# Antibody replacements against a SUMO-like protein

The target is small ubiquitin-related modifier 2-like isoform X2, from Rubiaceae.

Target sequence, possibly one domain: MSANGGESTASIEMEKSKVTESTVAIKVTSQDGKETFFRIRRESQMKKLLIAYCQKFFLNYQTTRFFYEGDYFNHNKTPNELLKDA

Starting antibody Fv, numbered sequentially along each chain: VH: EVQLLESGGGLVQPGGSLRLSCAASGFTFSSYNMMWVRQAPGKGLEWVSSISDGGDSAFYADTVKGRFTISRDNSKNTLYLQMNSLRAEDTAVYYCARPDDDTSTYLDYWGQGTLVTVSS VL: QSALTQPASVSGSPGQSITISCTGTSSDVGNLIDVSWYQQHPGKAPKLMIYDDDERASGVSNRFSGSKSGNTASLTISGLQAEDEADYYCSSVTDSDKFVFGTGTKVTVL

All structures and binding effects described here are predicted by computation, not measured in a laboratory.

## Round 1: VL position 95

The first replacement is D to G at position 95 of VL, where the aspartate forms a salt bridge with target K47 and its backbone hydrogen-bonds to target Q62. Predicted affinity falls, so the starting antibody remains the working design. Glycine keeps the backbone bond but loses the charge pair, which probably explains the drop.

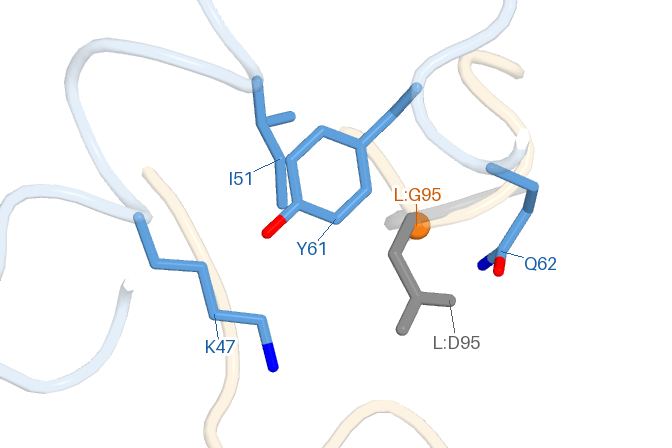
VL D to G at position 95, with the old side chain gray, the new residue orange, and target K47, I51, Y61 and Q62 blue. Only one of the repeated predictions is pictured each time, with dashes for its possible hydrogen bonds; the description keeps to bonds found in a majority of the models.

## Round 2: VH position 101

VH D101 hydrogen-bonds through its backbone to target K56. With D to S at position 101, predicted affinity rises, and serine enters the working design. The backbone bond persists, while VL D97 gains one to target Q55 and VL D34 loses its salt bridge with target K48. A small, neutral residue may let the loops settle more comfortably.

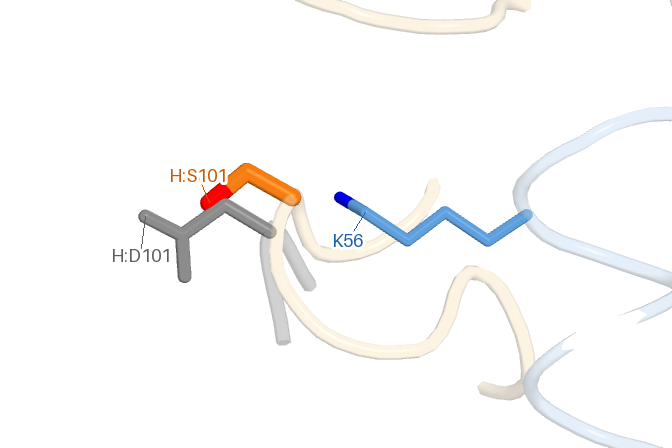
VH D to S at position 101, beside target K56.

## Round 3: VH position 51

Next is I to L at position 51 of VH, a residue that only grazes target F58. Predicted affinity is essentially unchanged, and isoleucine stays. Leucine is just as peripheral, so the swap probably matters little to the interface.

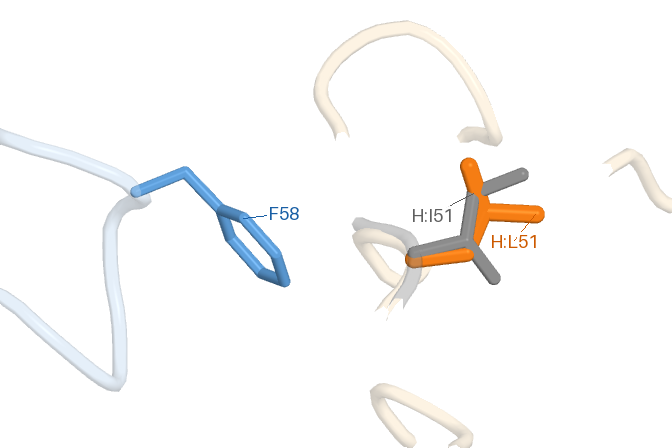
VH I to L at position 51, near target F58.

## Round 4: VL position 33

VL I33 rests against target K48 and I51. The replacement I to V at position 33 lowers predicted affinity and is dropped. Valine touches both residues too, but contacts shift elsewhere: VL D34 regains its salt bridge, while VL D97 and VH T105 lose contacts with target Q55. These mixed changes offer no clear explanation.

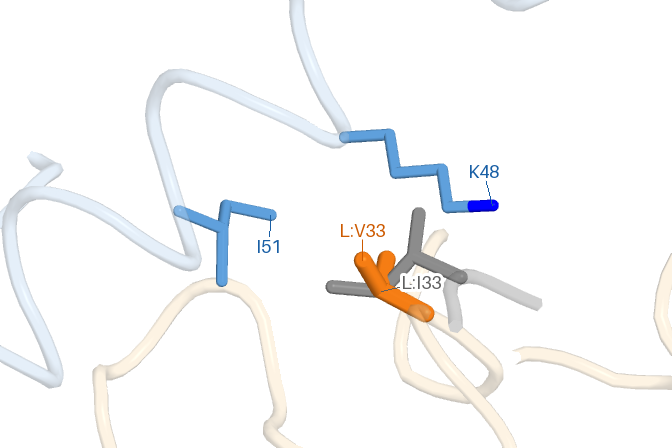
VL I to V at position 33, with target K48 and I51.

## Round 5: VH position 102

The replacement D to E at position 102 of VH alters a residue at the fringe of target F38 and K56. Predicted affinity holds steady, so aspartate remains. Glutamate carries the same charge, and its extra reach finds no substantial contact.

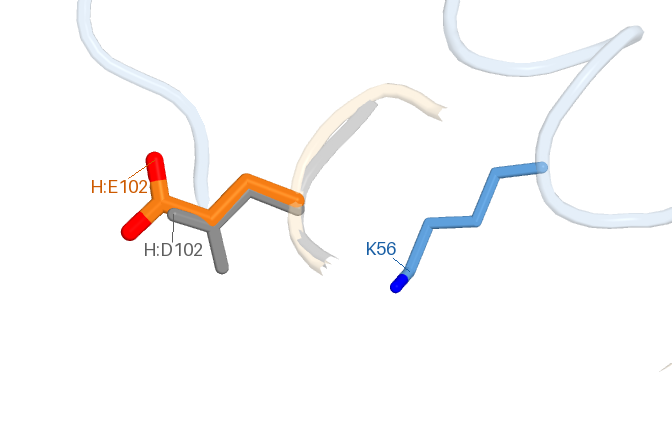
VH D to E at position 102, near target K56.

## Round 6: VH position 57

VH S57 lies against the ring of target F58. After S to K at position 57, predicted affinity is about the same, and the working design keeps serine. Lysine preserves the ring contact and adds a hydrogen bond to the backbone of target F57. Restraining such a flexible side chain may cost as much as the bond provides.

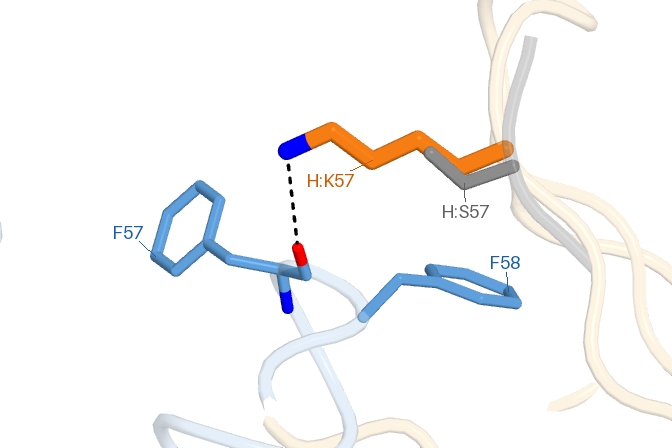
VH S to K at position 57, with target F57 and F58.

## Round 7: VL position 97

This round tests D to K at position 97 of VL. The aspartate touches target N60 and Y61 and hydrogen-bonds to the Y61 backbone, while its own backbone bonds to target Q55. Predicted affinity is lower, so D97 stays. Lysine contacts target L59 and N60 instead, bonding to the L59 backbone, which seems a poor exchange for the original network.

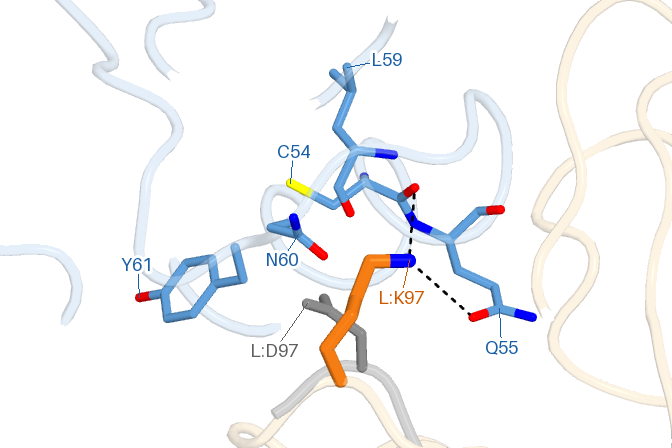
VL D to K at position 97, among target Q55, L59, N60 and Y61.

## Round 8: VH position 103

VH T103 sits against target A52, in a helix. With T to W at position 103, predicted affinity falls sharply, and threonine is retained. Tryptophan reaches target F38 and L49 as well as A52, but VL D53 and D54 lose salt bridges with target K48 and R41, respectively. The bulky ring probably shifts the antibody enough to disturb these distant pairs.

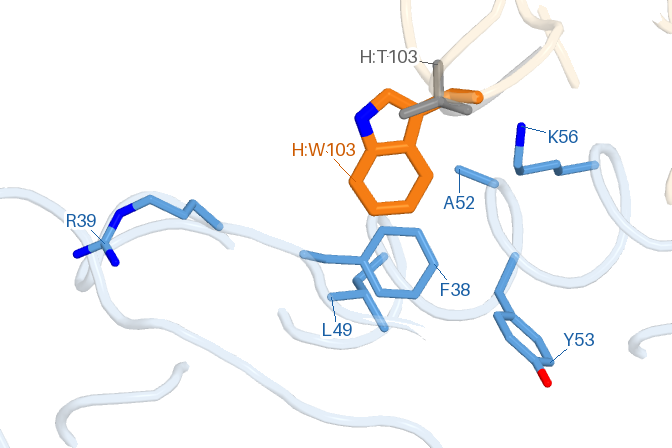
VH T to W at position 103, among target F38, L49, A52 and Y53.

## Round 9: VH position 52

The replacement S to V at position 52 of VH changes another residue bordering target F58. Predicted affinity is far lower, and serine stays. The modelled complex is too uncertain for its contacts to be read. A branched side chain might crowd the ring, but that is conjecture.

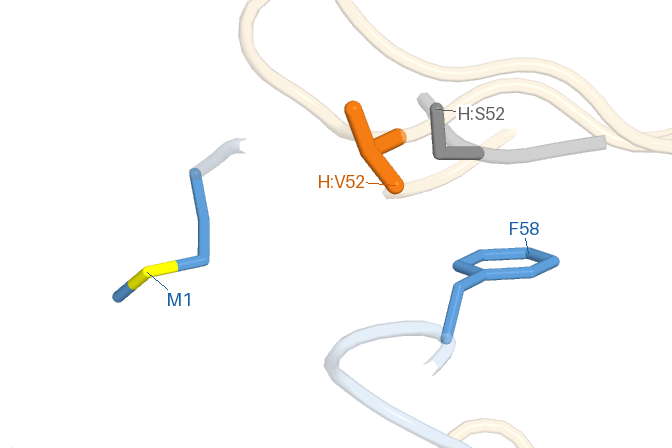
VH S to V at position 52, with target M1 and F58.

## Round 10: VL position 93

VL V93 nestles against target I51 and Q55. Predicted affinity falls with V to Q at position 93, leaving the working design as it was. Glutamine keeps only the I51 contact, and nearby VL D97 loses its hydrogen bonds to target Q55 and Y61. The longer side chain may unsettle this CDR-L3 loop.

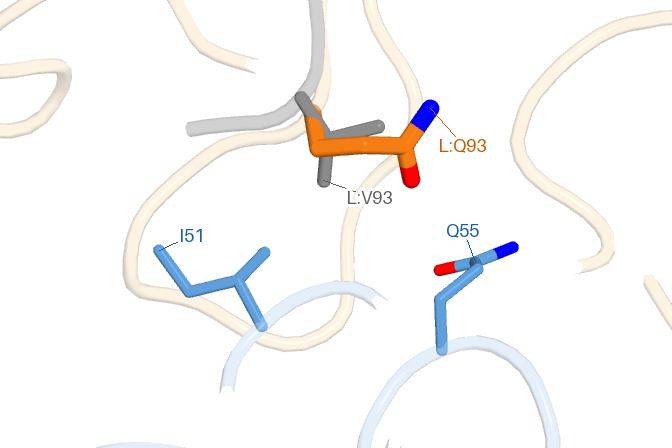
VL V to Q at position 93, beside target I51 and Q55.

## Round 11: VL position 33

Here the replacement is I to T at position 33 of VL, where isoleucine contacts target K48 and I51. Predicted affinity is higher, and threonine is carried forward. It touches only K48, while VL D95 gains another hydrogen bond to target Q62. Since similarly sized valine lowered predicted affinity, any benefit probably comes from the hydroxyl and not from smaller size alone.

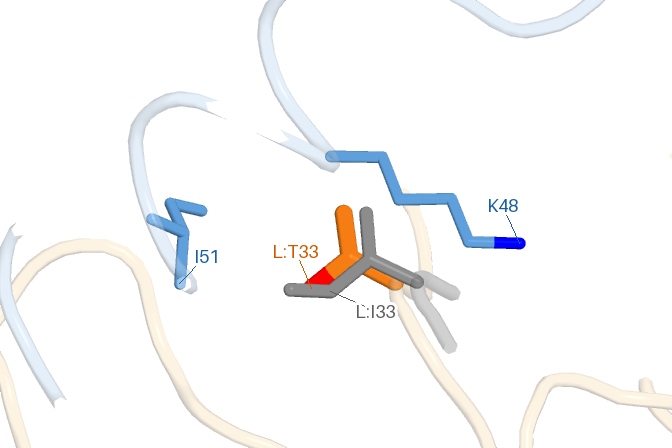
VL I to T at position 33, with target K48 and I51.

## Round 12: VL position 98

VL K98 makes only glancing contact with target Q55. On changing K to Y at position 98, predicted affinity falls, so lysine remains. Tyrosine contacts target Q55 and F58 and bonds to the Q55 backbone, yet VL D95 and D97 each lose a hydrogen bond. The ring seems to gain its contacts at its neighbours' expense.

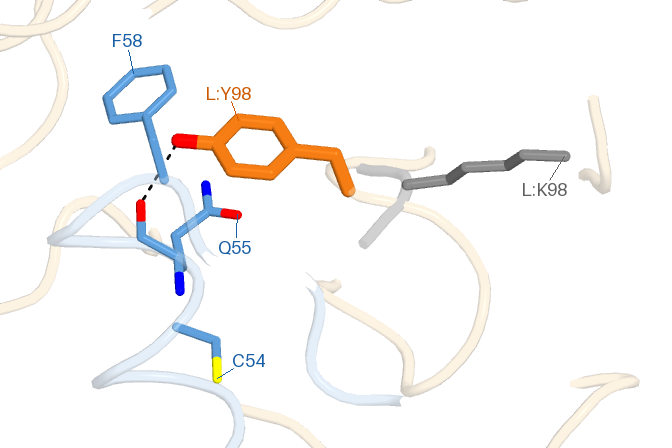
VL K to Y at position 98, near target C54, Q55 and F58.

## Round 13: VH position 104

Next comes S to F at position 104 of VH, where serine lies against target Q55. Predicted affinity is much lower, and the replacement is discarded. Phenylalanine touches target Q55 and K56, but VH S101 loses its bond to K56, and VH T103 and T105 lose contacts with the same helix. The ring probably wedges CDR-H3 away.

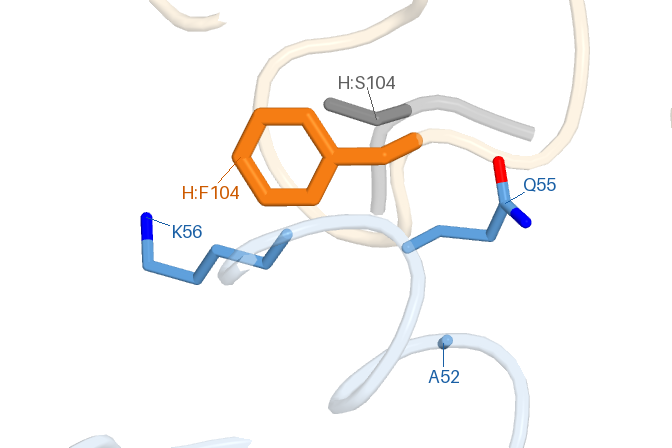
VH S to F at position 104, with target A52, Q55 and K56.

## Round 14: VL position 93

VL V93, still against target I51 and Q55, undergoes V to M at position 93. Predicted affinity falls, and valine stays. Methionine keeps both contacts, but the hydrogen bonds of VL D95 and D97 rearrange. Polar glutamine and nonpolar methionine fare alike, suggesting that length matters more here than polarity.

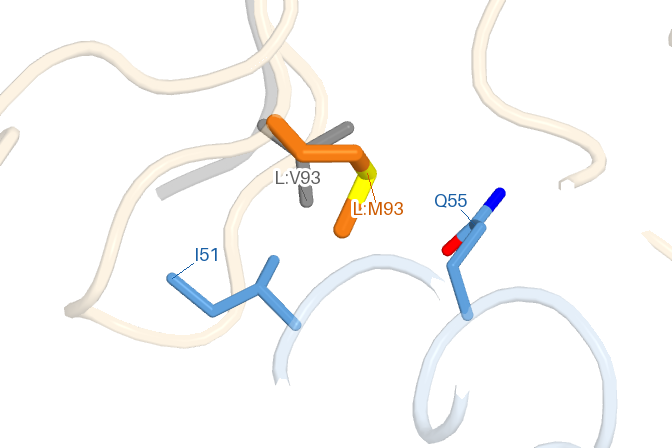
VL V to M at position 93, beside target I51 and Q55.

## Round 15: VH position 50

VH S50 is another neighbour of target F58. With S to N at position 50, predicted affinity rises, and asparagine joins the working design. It keeps the ring contact and adds a hydrogen bond to target Q55. The amide appears just long enough to reach a partner without disrupting other contacts.

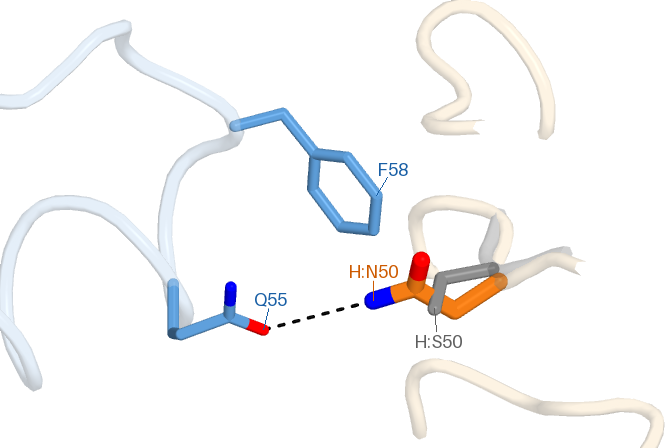
VH S to N at position 50, with target Q55 and F58.

## Round 16: VL position 99

The replacement F to W at position 99 of VL enlarges a ring resting on target Q55. Predicted affinity is comparable, so phenylalanine is kept. Tryptophan exchanges that packing for a hydrogen bond to Q55, apparently an even trade.

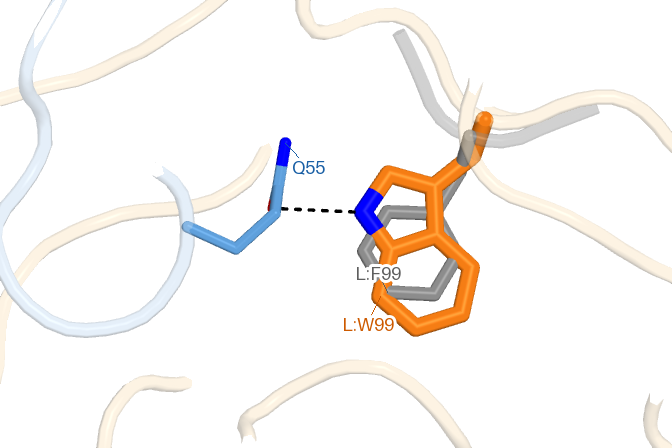
VL F to W at position 99, beside target Q55.

## Round 17: VL position 33

VL T33 touches target K48, and T to I at position 33 restores the starting residue. Predicted affinity shows no clear change, and threonine stays. Isoleucine recovers its contact with target I51. Threonine's earlier advantage may therefore depend on the surrounding design, which now includes VH N50; the contacts do not settle this.

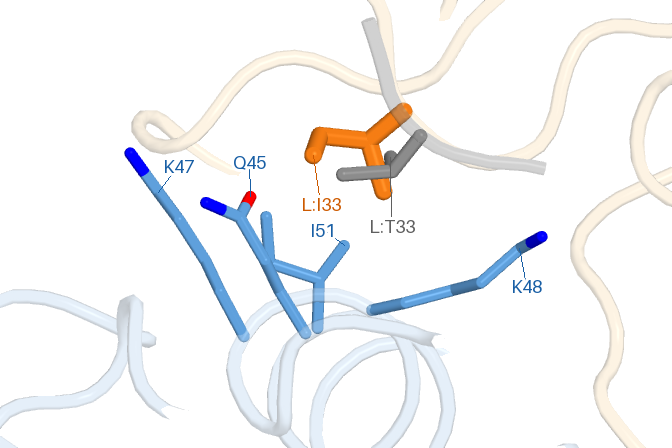
VL T to I at position 33, among target Q45, K47, K48 and I51.

## Round 18: VL position 55

VL E55 forms a salt bridge with target R41. After E to D at position 55, predicted affinity stays level, and glutamate remains. Aspartate makes the same bridge, suggesting that either acid can reach the flexible arginine.

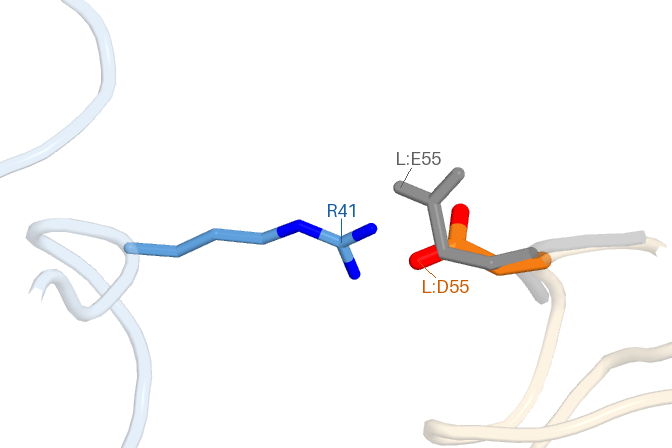
VL E to D at position 55, with target R41.

## What this target wants from a binder

The best design carries D to S at position 101 and S to N at position 50 in VH, plus I to T at position 33 in VL. Its predicted affinity is far higher than at the start, and its interface is modelled with confidence.

Final sequence: VH: EVQLLESGGGLVQPGGSLRLSCAASGFTFSSYNMMWVRQAPGKGLEWVSNISDGGDSAFYADTVKGRFTISRDNSKNTLYLQMNSLRAEDTAVYYCARPDSDTSTYLDYWGQGTLVTVSS VL: QSALTQPASVSGSPGQSITISCTGTSSDVGNLTDVSWYQQHPGKAPKLMIYDDDERASGVSNRFSGSKSGNTASLTISGLQAEDEADYYCSSVTDSDKFVFGTGTKVTVL

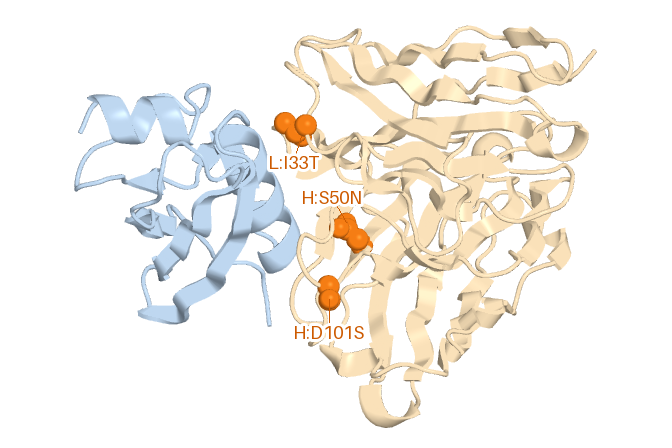
The final complex, with the target pale blue, the antibody pale orange and the changed side chains as orange spheres.

The predictions favor acidic VL residues opposite the target's positive charges: D95 for K47, D52 for K48, and D54 and either acid at position 55 for R41. VL D97 also supports hydrogen bonds to target Q55 and Y61.

Along the target helix bearing I51, A52, Q55 and K56, they favor compact side chains: VH S101, T103 and S104, and VL V93. At VL position 33, threonine and isoleucine both serve in the final setting. Target F58 is surrounded by VH N33, N50, S52, S57 and F59, with N50 also supplying an amide partner for target Q55.

The predictions argue against large rings at VH positions 103 and 104 or VL position 98, longer side chains at VL position 93, valine at VH position 52 or VL position 33, and giving up the aspartates at VL positions 95 and 97. They favor new contacts that leave the existing network intact.